Target, a bacterial Rrf2 family transcriptional regulator: MRGSVIKRDTDYALWSLAYMADFPKGQVFGLGSLGRKRQVSTLFLRKIFQKLAKKKIVISHRGRYGGFSLAHLAKDVSIRSIVEAVQGPIVFNRCLTGKYQCPKERTCVLKKCFAKMQSSFVNQLSQFTLASLQGERVA

Starting minibinder, 67 residues: SFDEELFRELLENMSKEQLEEMREMFRLIMLLAKRAGSDILSPEFREMYRFFERYFRENFGDDDDDG

Computed backbone of the complex, before any changes:
Amino acid sequence: MRGSVIKRDTDYALWSLAYMADFPKGQVFGLGSLGRKRQVSTLFLRKIFQKLAKKKIVISHRGRYGGFSLAHLAKDVSIRSIVEAVQGPIVFNRCLTGKYQCPKERTCVLKKCFAKMQSSFVNQLSQFTLASLQGERVA
Amino acid sequence: SFDEELFRELLENMSKEQLEEMREMFRLIMLLAKRAGSDILSPEFREMYRFFERYFRENFGDDDDDG
């Protein structure tokens, strides 16, 4: 079974950042080395890391030893911020069946349920940090 | 508490693409919980996830419904 294209970008972002988080803050990683570890092209990772840099989750470094470093400690980087940096706001904000405008009376209950569900996802994702992915947890 | 009937109605009004996006978000949260300790998840969220996975499987069938 294949994941969706949207989730693929986010999955690679999370994995790459979790890997970087196992090293001291400030360590610079080239996209070539990250690409080899995940078996993915540097072009693909560059697109993702440019989004992460725009949201100040990583710092871009130019020059011979250039690449990217984490901008914050792993415990201070929420998973929510990573997801939103790569794929945009966590809002299932298209109206049901693709309409923006809904009748006020009948669809208001569904819209409120949708908003509650969305809040539940946001709240859960906000409770996890990049440090959560570092865990070598044994259940 | 989790309202299955209202949630079912919500899911029935979503496109397959929206349902797939929701499925991937659920799976991300479950992966995070597995790594960080599953007791972080609320019981209501777990029930929502179980219901959603059943709904998705019953309506789209992961094994044979790749169009």

The site is a largely hydrophobic, helical surface. Binder helix 1 lies against target L110, C113, F114 and M117, while helix 2 runs across target F121, L125, F128 and L133. The following loop and helix 3 meet target F121, Q124, Q127 and F128. All structures and effects described here come from a structural model and, though plausible, have not been tested by experiment. Each design adds binder mutations to the baseline, the best sequence up to that point.

## Design 1

L6S and F7N make helix 1 more polar where L6 touches target V109 and C113 and F7 touches M117. A36Y enlarges a helix 2 residue resting on target F128. The combination is predicted to be harmful and is dropped. The model cannot place this binder reliably, so lost hydrophobic contact and crowding are only possible explanations.

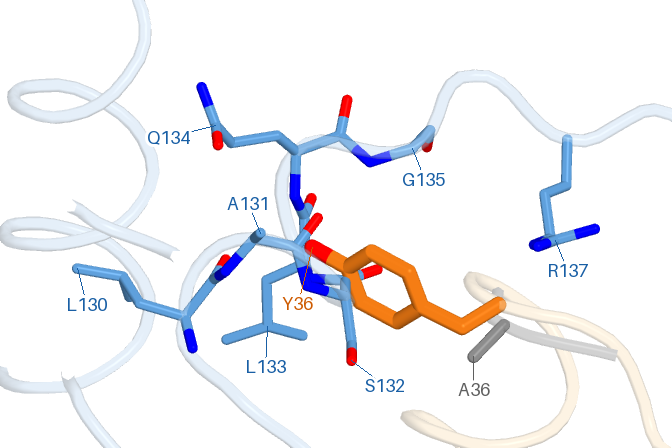
A36Y laid onto the baseline's pose, with the old side chain gray, the new one orange, and target residues including S132, L133 and Q134 blue. Dashes in these pictures mark polar contacts in a single prediction; the text counts only contacts that most of the models share.

## Design 2

L10M alters a helix 1 contact with target C113, F114 and M117, and F26L alters a helix 2 contact with F121. Computed binding goes down, and the baseline stays. No dependable pose emerges, although losing the aromatic ring beside target F121 could contribute.

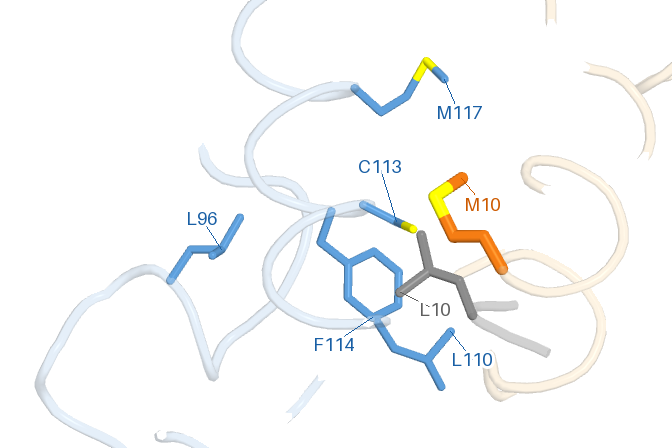
L10M near target C113, F114 and M117.

## Design 3

In helix 2, F26Y adds a hydroxyl beside target F121, and L32I reshapes a side chain lying against target I79, F128 and L133. The calculation disfavors the pair, which is discarded. The new geometry is uncertain, but these hydrophobic patches may be sensitive even to conservative substitutions.

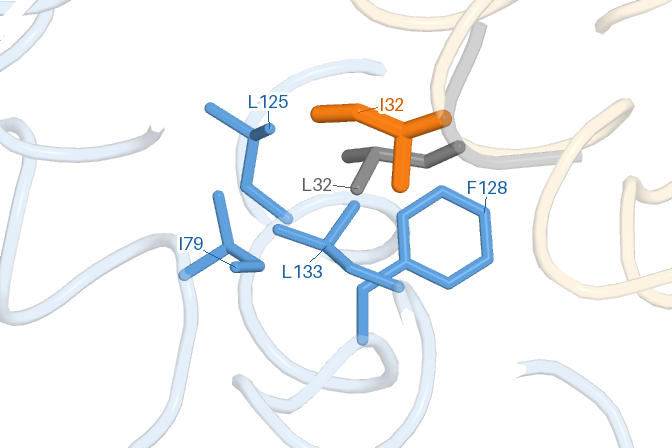
L32I among target I79, L125, F128 and L133.

## Design 4

L6Y changes the contact with target V109 and C113. It comes with E24Y in helix 2 and M48I in helix 3, where the old residues only graze the target, at S4 and at M117 and S120 respectively. The set is predicted to be harmless but offers no gain and is not kept. Its contacts cannot be assigned with confidence.

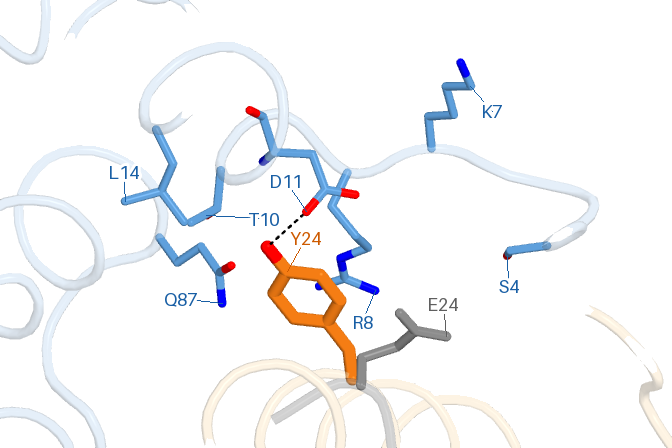
E24Y near target S4, K7, R8 and D11.

## Design 5

Q18D shortens a helix 2 residue that brushes target R94, C95 and T97, and D62M changes a tail residue with no lasting target contact. Computed binding is essentially unchanged, so the starting sequence remains the baseline. The pose is unresolved, but the result fits the peripheral location of both residues.

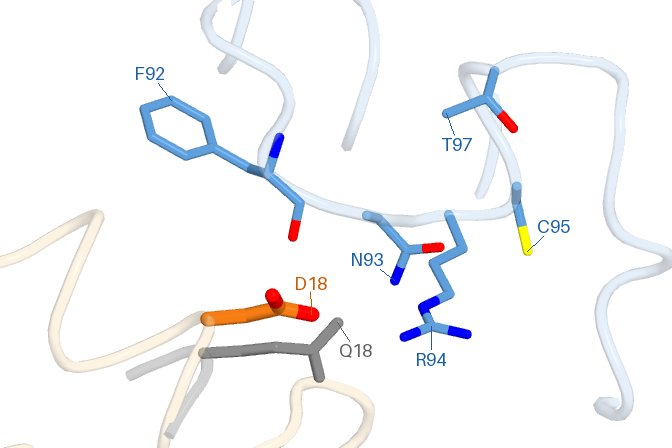
Q18D near target R94, C95 and T97.

## Design 6

M22V and E24G shrink two helix 2 residues. M22 lies against target M117 and F121, whereas E24 hardly reaches S4. The pair is predicted to strengthen binding and becomes the baseline. V22 retains the methionine's partners and adds target F92, G24 skims V5 and I6, and binder Q18 gains a hydrogen bond to the target C95 backbone. Binder M25 loses target L125. Smaller residues may let the helix settle differently, though neither mutation can be credited alone.

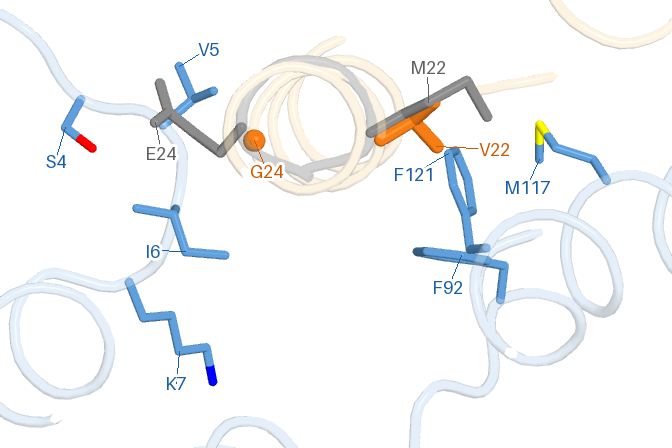
M22V and E24G with target V5, I6, F92, M117 and F121.

## Design 7

E9L replaces a helix 1 glutamate resting on target L110, and L41Q changes a loop residue in faint contact with Q124. The calculation is indifferent, and neither is retained. L9 still meets target L110, Q41 has no stable partner, and binder Q18 loses its hydrogen bond. The carbon portion of glutamate may already cover L110 adequately.

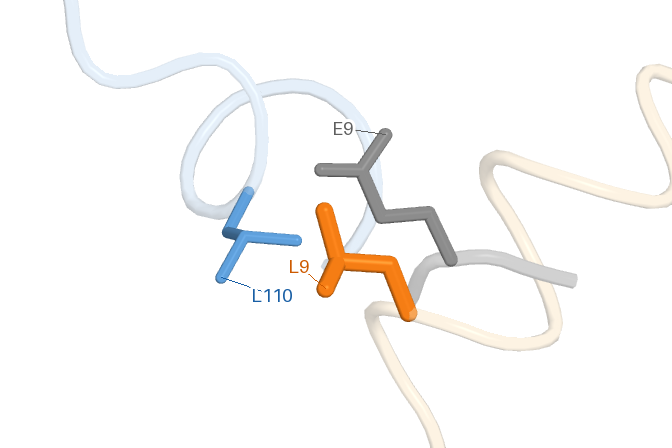
E9L beside target L110.

## Design 8

L6D and Q18E introduce negative charges. L6 contacts target V109 and C113, while Q18 touches C95 and L96 and hydrogen-bonds to the C95 backbone. Predicted binding holds level, leaving the baseline in place. D6 keeps only target V109, E18 forms a salt bridge with R94, and the binder S1 backbone bonds to target K116. These polar gains may offset the lost contacts.

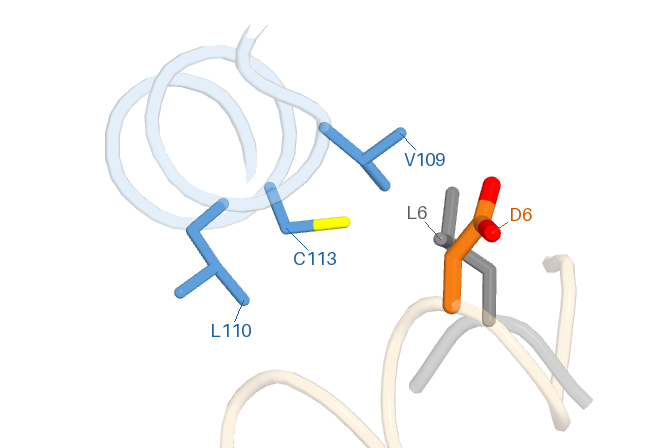
L6D near target V109, L110 and C113.

## Design 9

E9S shortens the residue on target L110. E21S in helix 2 and M48I alter marginal contacts, the first with target C95 and the second with M117 and S120. The design is computed to be unfavorable and is set aside. Without a trustworthy pose, the contacts cannot explain why.

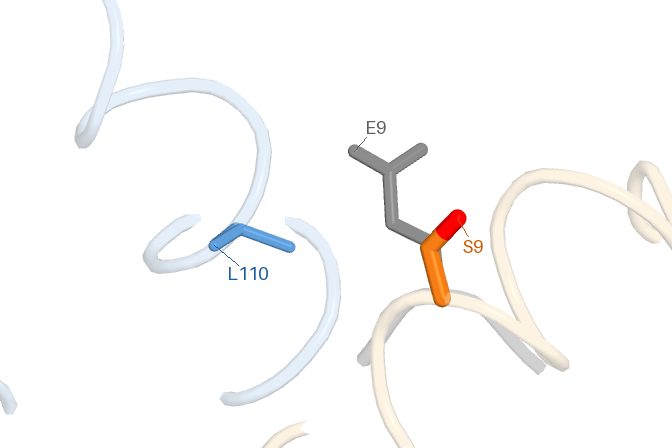
E9S beside target L110.

## Design 10

E21Y replaces the glutamate skirting target C95, L31R changes a helix 2 residue without a regular partner, and I40S shrinks a loop residue on target Q127 and F128. Computed binding goes up, and all three are carried forward. Y21 meets target F92, R31 forms a salt bridge with D11, and S40 keeps F128. Binder N13 and M25 gain contact with target L110 and I90, respectively. Aromatic packing and charge pairing are both plausible contributors.

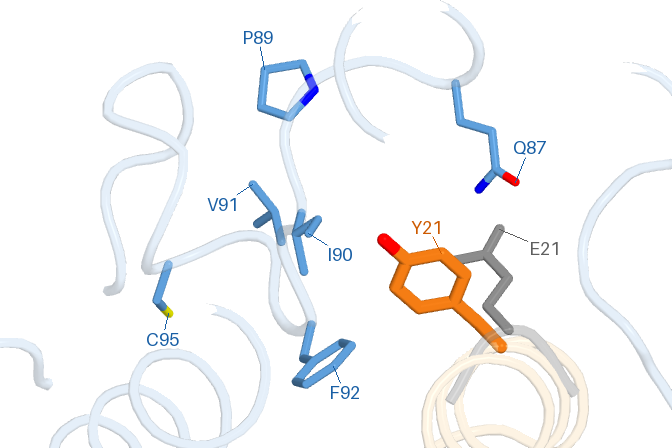
E21Y near target I90, V91, F92 and C95.

## Design 11

E9F adds a ring at the contact with target L110, while Y21V removes one at F92. The pair is predicted to weaken binding and is rejected. F9 still touches target L110, and V21 touches V5 and F92. Because the partners persist, the cause is unclear, though valine may cover F92 less fully.

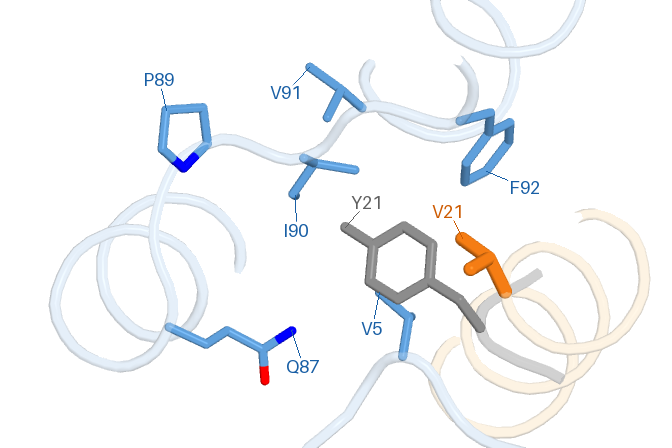
Y21V near target V5, V91 and F92.

## Design 12

L32M changes the leucine against target I79, F128 and L133, and R35Y replaces a helix 2 arginine on L133. The calculation disfavors this design, so the baseline stands. M32 keeps the same partners and Y35 adds target E136, but binder V22 loses M117. Together with design 3, this suggests a preference for leucine's shape at position 32, although neither design isolates it.

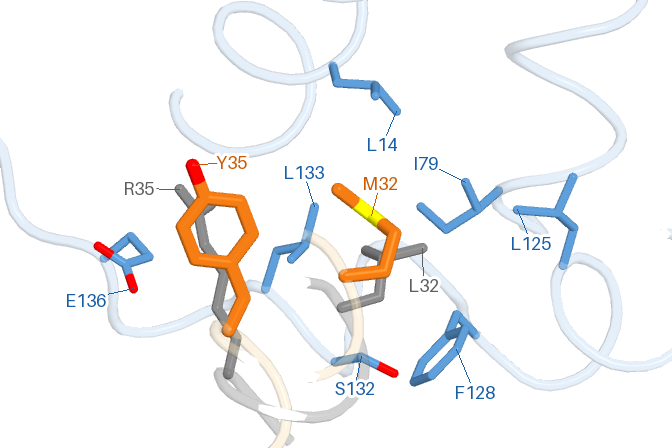
L32M and R35Y with target I79, F128, L133 and E136.

## Design 13

L10A trims the side chain on target C113, F114 and M117, and Y21E replaces the ring on F92 with the original glutamate. The net effect is predicted to be neutral, and neither is adopted. A10 retains target C113 and F114, and E21 shifts to S4 and V5. Binder E9 and E17 form salt bridges with target R106 and R2, perhaps compensating as binder N13 loses L110 and V22 loses M117.

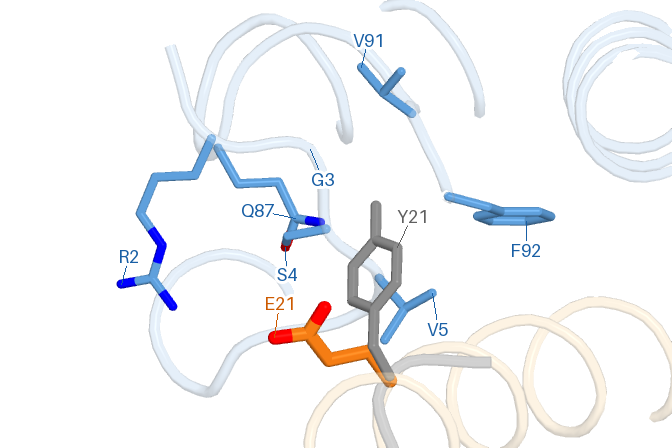
Y21E near target R2, S4, V5 and F92.

## Design 14

In helix 2, M25L changes a residue touching target I90, F92 and F121, and A36S adds a hydroxyl beside F128. The pair is predicted to be helpful and enters the baseline. L25 keeps target F92 and F121, S36 only brushes F128, and binder L41 now rests on target Q124. Binder N13 loses its packing and R31 its salt bridge. The contacts show no obvious gain, but the less flexible leucine may suit the aromatic patch.

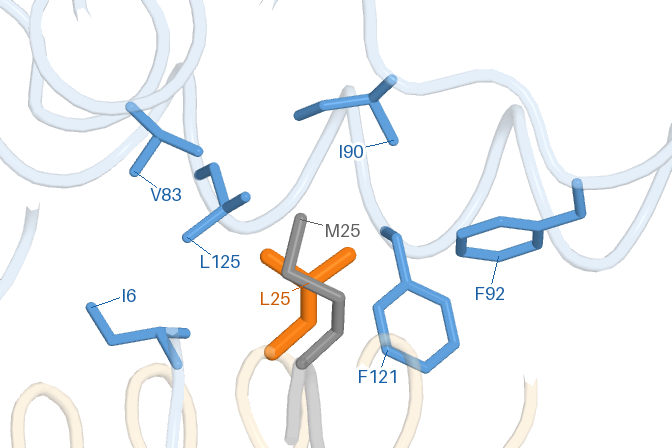
M25L among target I90, F92, F121 and L125.

## Design 15

L6E puts a charge at the contact with target V109 and C113, and V22Y enlarges the residue against F92, M117 and F121. Computed binding falls, and both are dropped. E6 loses target C113 and Y22 loses F121. Binder L10 also leaves target M117, and R35 loses a hydrogen bond to the S132 backbone. Since design 8 tolerates an acid at position 6, bulk at position 22 is the likelier cause.

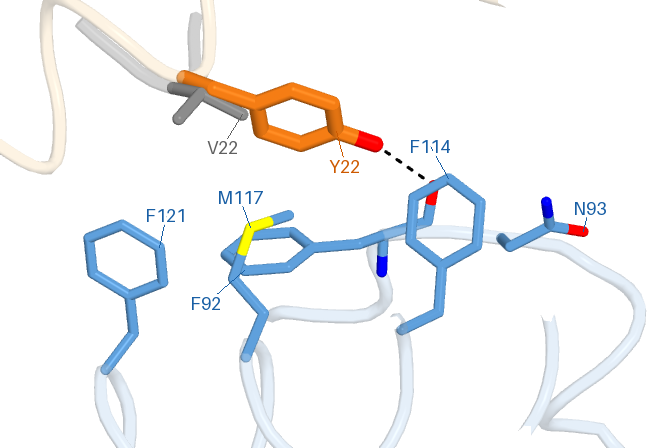
V22Y among target F92, F114, M117 and F121.

## Design 16

N13P changes a residue at the end of helix 1 that lightly touches target L110, and R23Q changes one in helix 2 with no consistent partner. The pair is computed to be unfavorable and is not kept. P13 grazes target L96 and T97, binder M14 gains L96, and binder E9 loses L110. Proline, which cannot donate a backbone hydrogen bond, may distort the helix end.

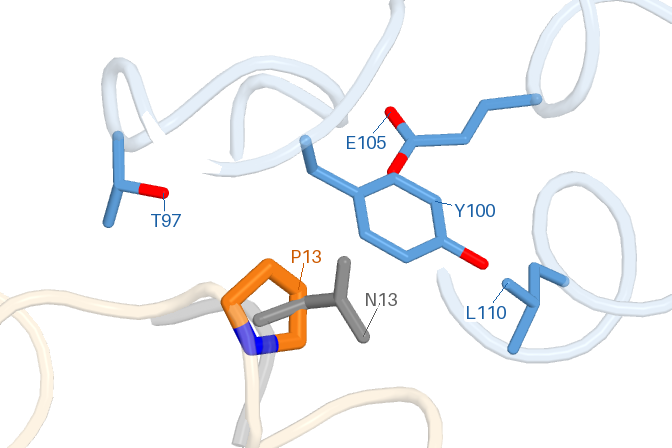
N13P near target T97, Y100 and L110.

## Design 17

L10Y enlarges the residue on target C113, F114 and M117, M14T shortens a loop residue on F114, and R23G removes an unengaged side chain. The set is predicted to be harmful, and the baseline is unchanged. Y10 contacts target F92, F114 and M117 and bonds to the F92 backbone. Binder Q18 bonds to the target V91 backbone and R35 pairs with E136, but T14 disengages and L6 loses V109. Lost packing, or a helix loosened by glycine, may outweigh the new polar contacts.

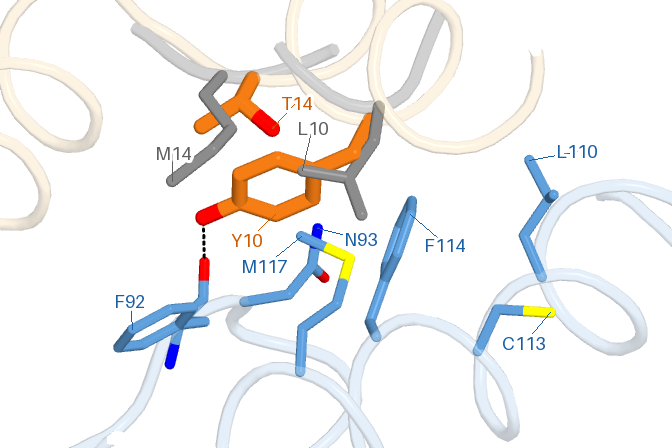
L10Y and M14T with target F92, C113, F114 and M117.

## Design 18

L10A again trims the leucine on target C113, F114 and M117, now alongside M48L, where methionine scarcely reaches F121. The calculation favors the pair, which becomes the baseline. A10 sits on target L110 and F114, and L48 skims K116, M117 and S120. Binder F7 gains target C113 and K116 and L11 gains M117, while Y21 loses F92. Alanine may let helix 1 reseat, but design 13 is neutral, so any benefit seems to depend on context or on M48L.

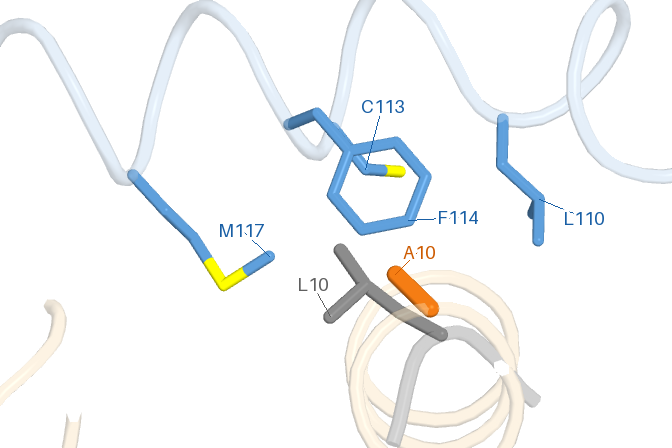
L10A among target L110, C113, F114 and M117.

## Design 19

F7L alters the contact with target C113 and K116, N13H the contact with L110, and S36E a weak approach to F128 and S132. Computed binding stays about the same, and the baseline is retained. L7 meets target C113 and M117, H13 keeps L110, and E36 lies against F128 and hydrogen-bonds to S132. These contacts and added packing elsewhere may be balanced by the lost salt bridge between binder E47 and target K116.

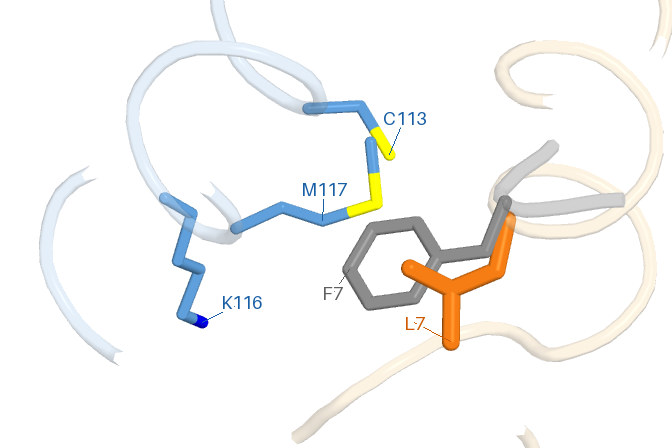
F7L near target C113, K116 and M117.

## The resulting binder

Design 18 is the best overall, with predicted binding far better than that of the start. It carries L10A, E21Y, M22V, E24G, M25L, L31R, A36S, I40S and M48L.

Final sequence: SFDEELFREALENMSKEQLEYVRGLFRLIMRLAKRSGSDSLSPEFRELYRFFERYFRENFGDDDDDG

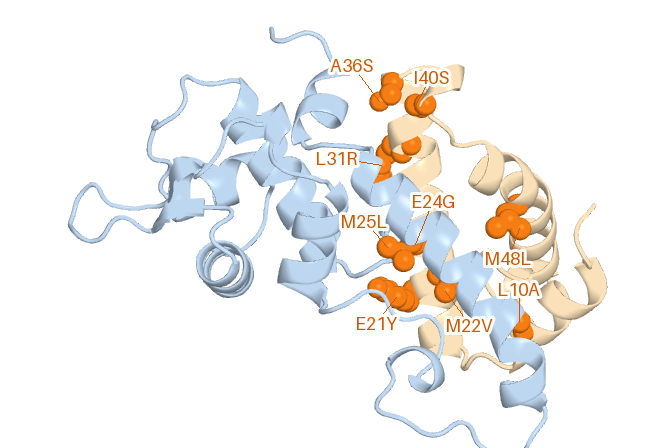
The whole final complex, with the target pale blue, the binder pale orange, and side chains that differ from the start as orange spheres.

The predictions favor a closely fitted hydrophobic face, though mutations are always tested in groups and individual preferences are inferred. Compact aliphatic residues at binder positions 22 and 25 suit target F92 and F121, and binder F26, I29, F45 and F52 further enclose F121. Binder L28 covers target I6, L14 and L125, and leucine at 32 fits I79, F128 and L133. Around helix 1, a small residue at 10, flanked by hydrophobic L6, F7, L11 and M14, suits the target surface from L110 to M117. Tyrosine at 21 and glycine at 24 also accompany predicted gains.

Polar residues fit at the rim, where binder E9, R35 and E47 pair with target R106, E136 and K116. Binder Q18 hydrogen-bonds to the target V91 backbone, and S40 and S42 to target Q124, though extra polar contacts do not reliably raise computed binding. The predictions disfavor designs that put tyrosine at 10 or 22, replace F26 or L32, make both 6 and 7 polar, shorten M14, or place proline at 13.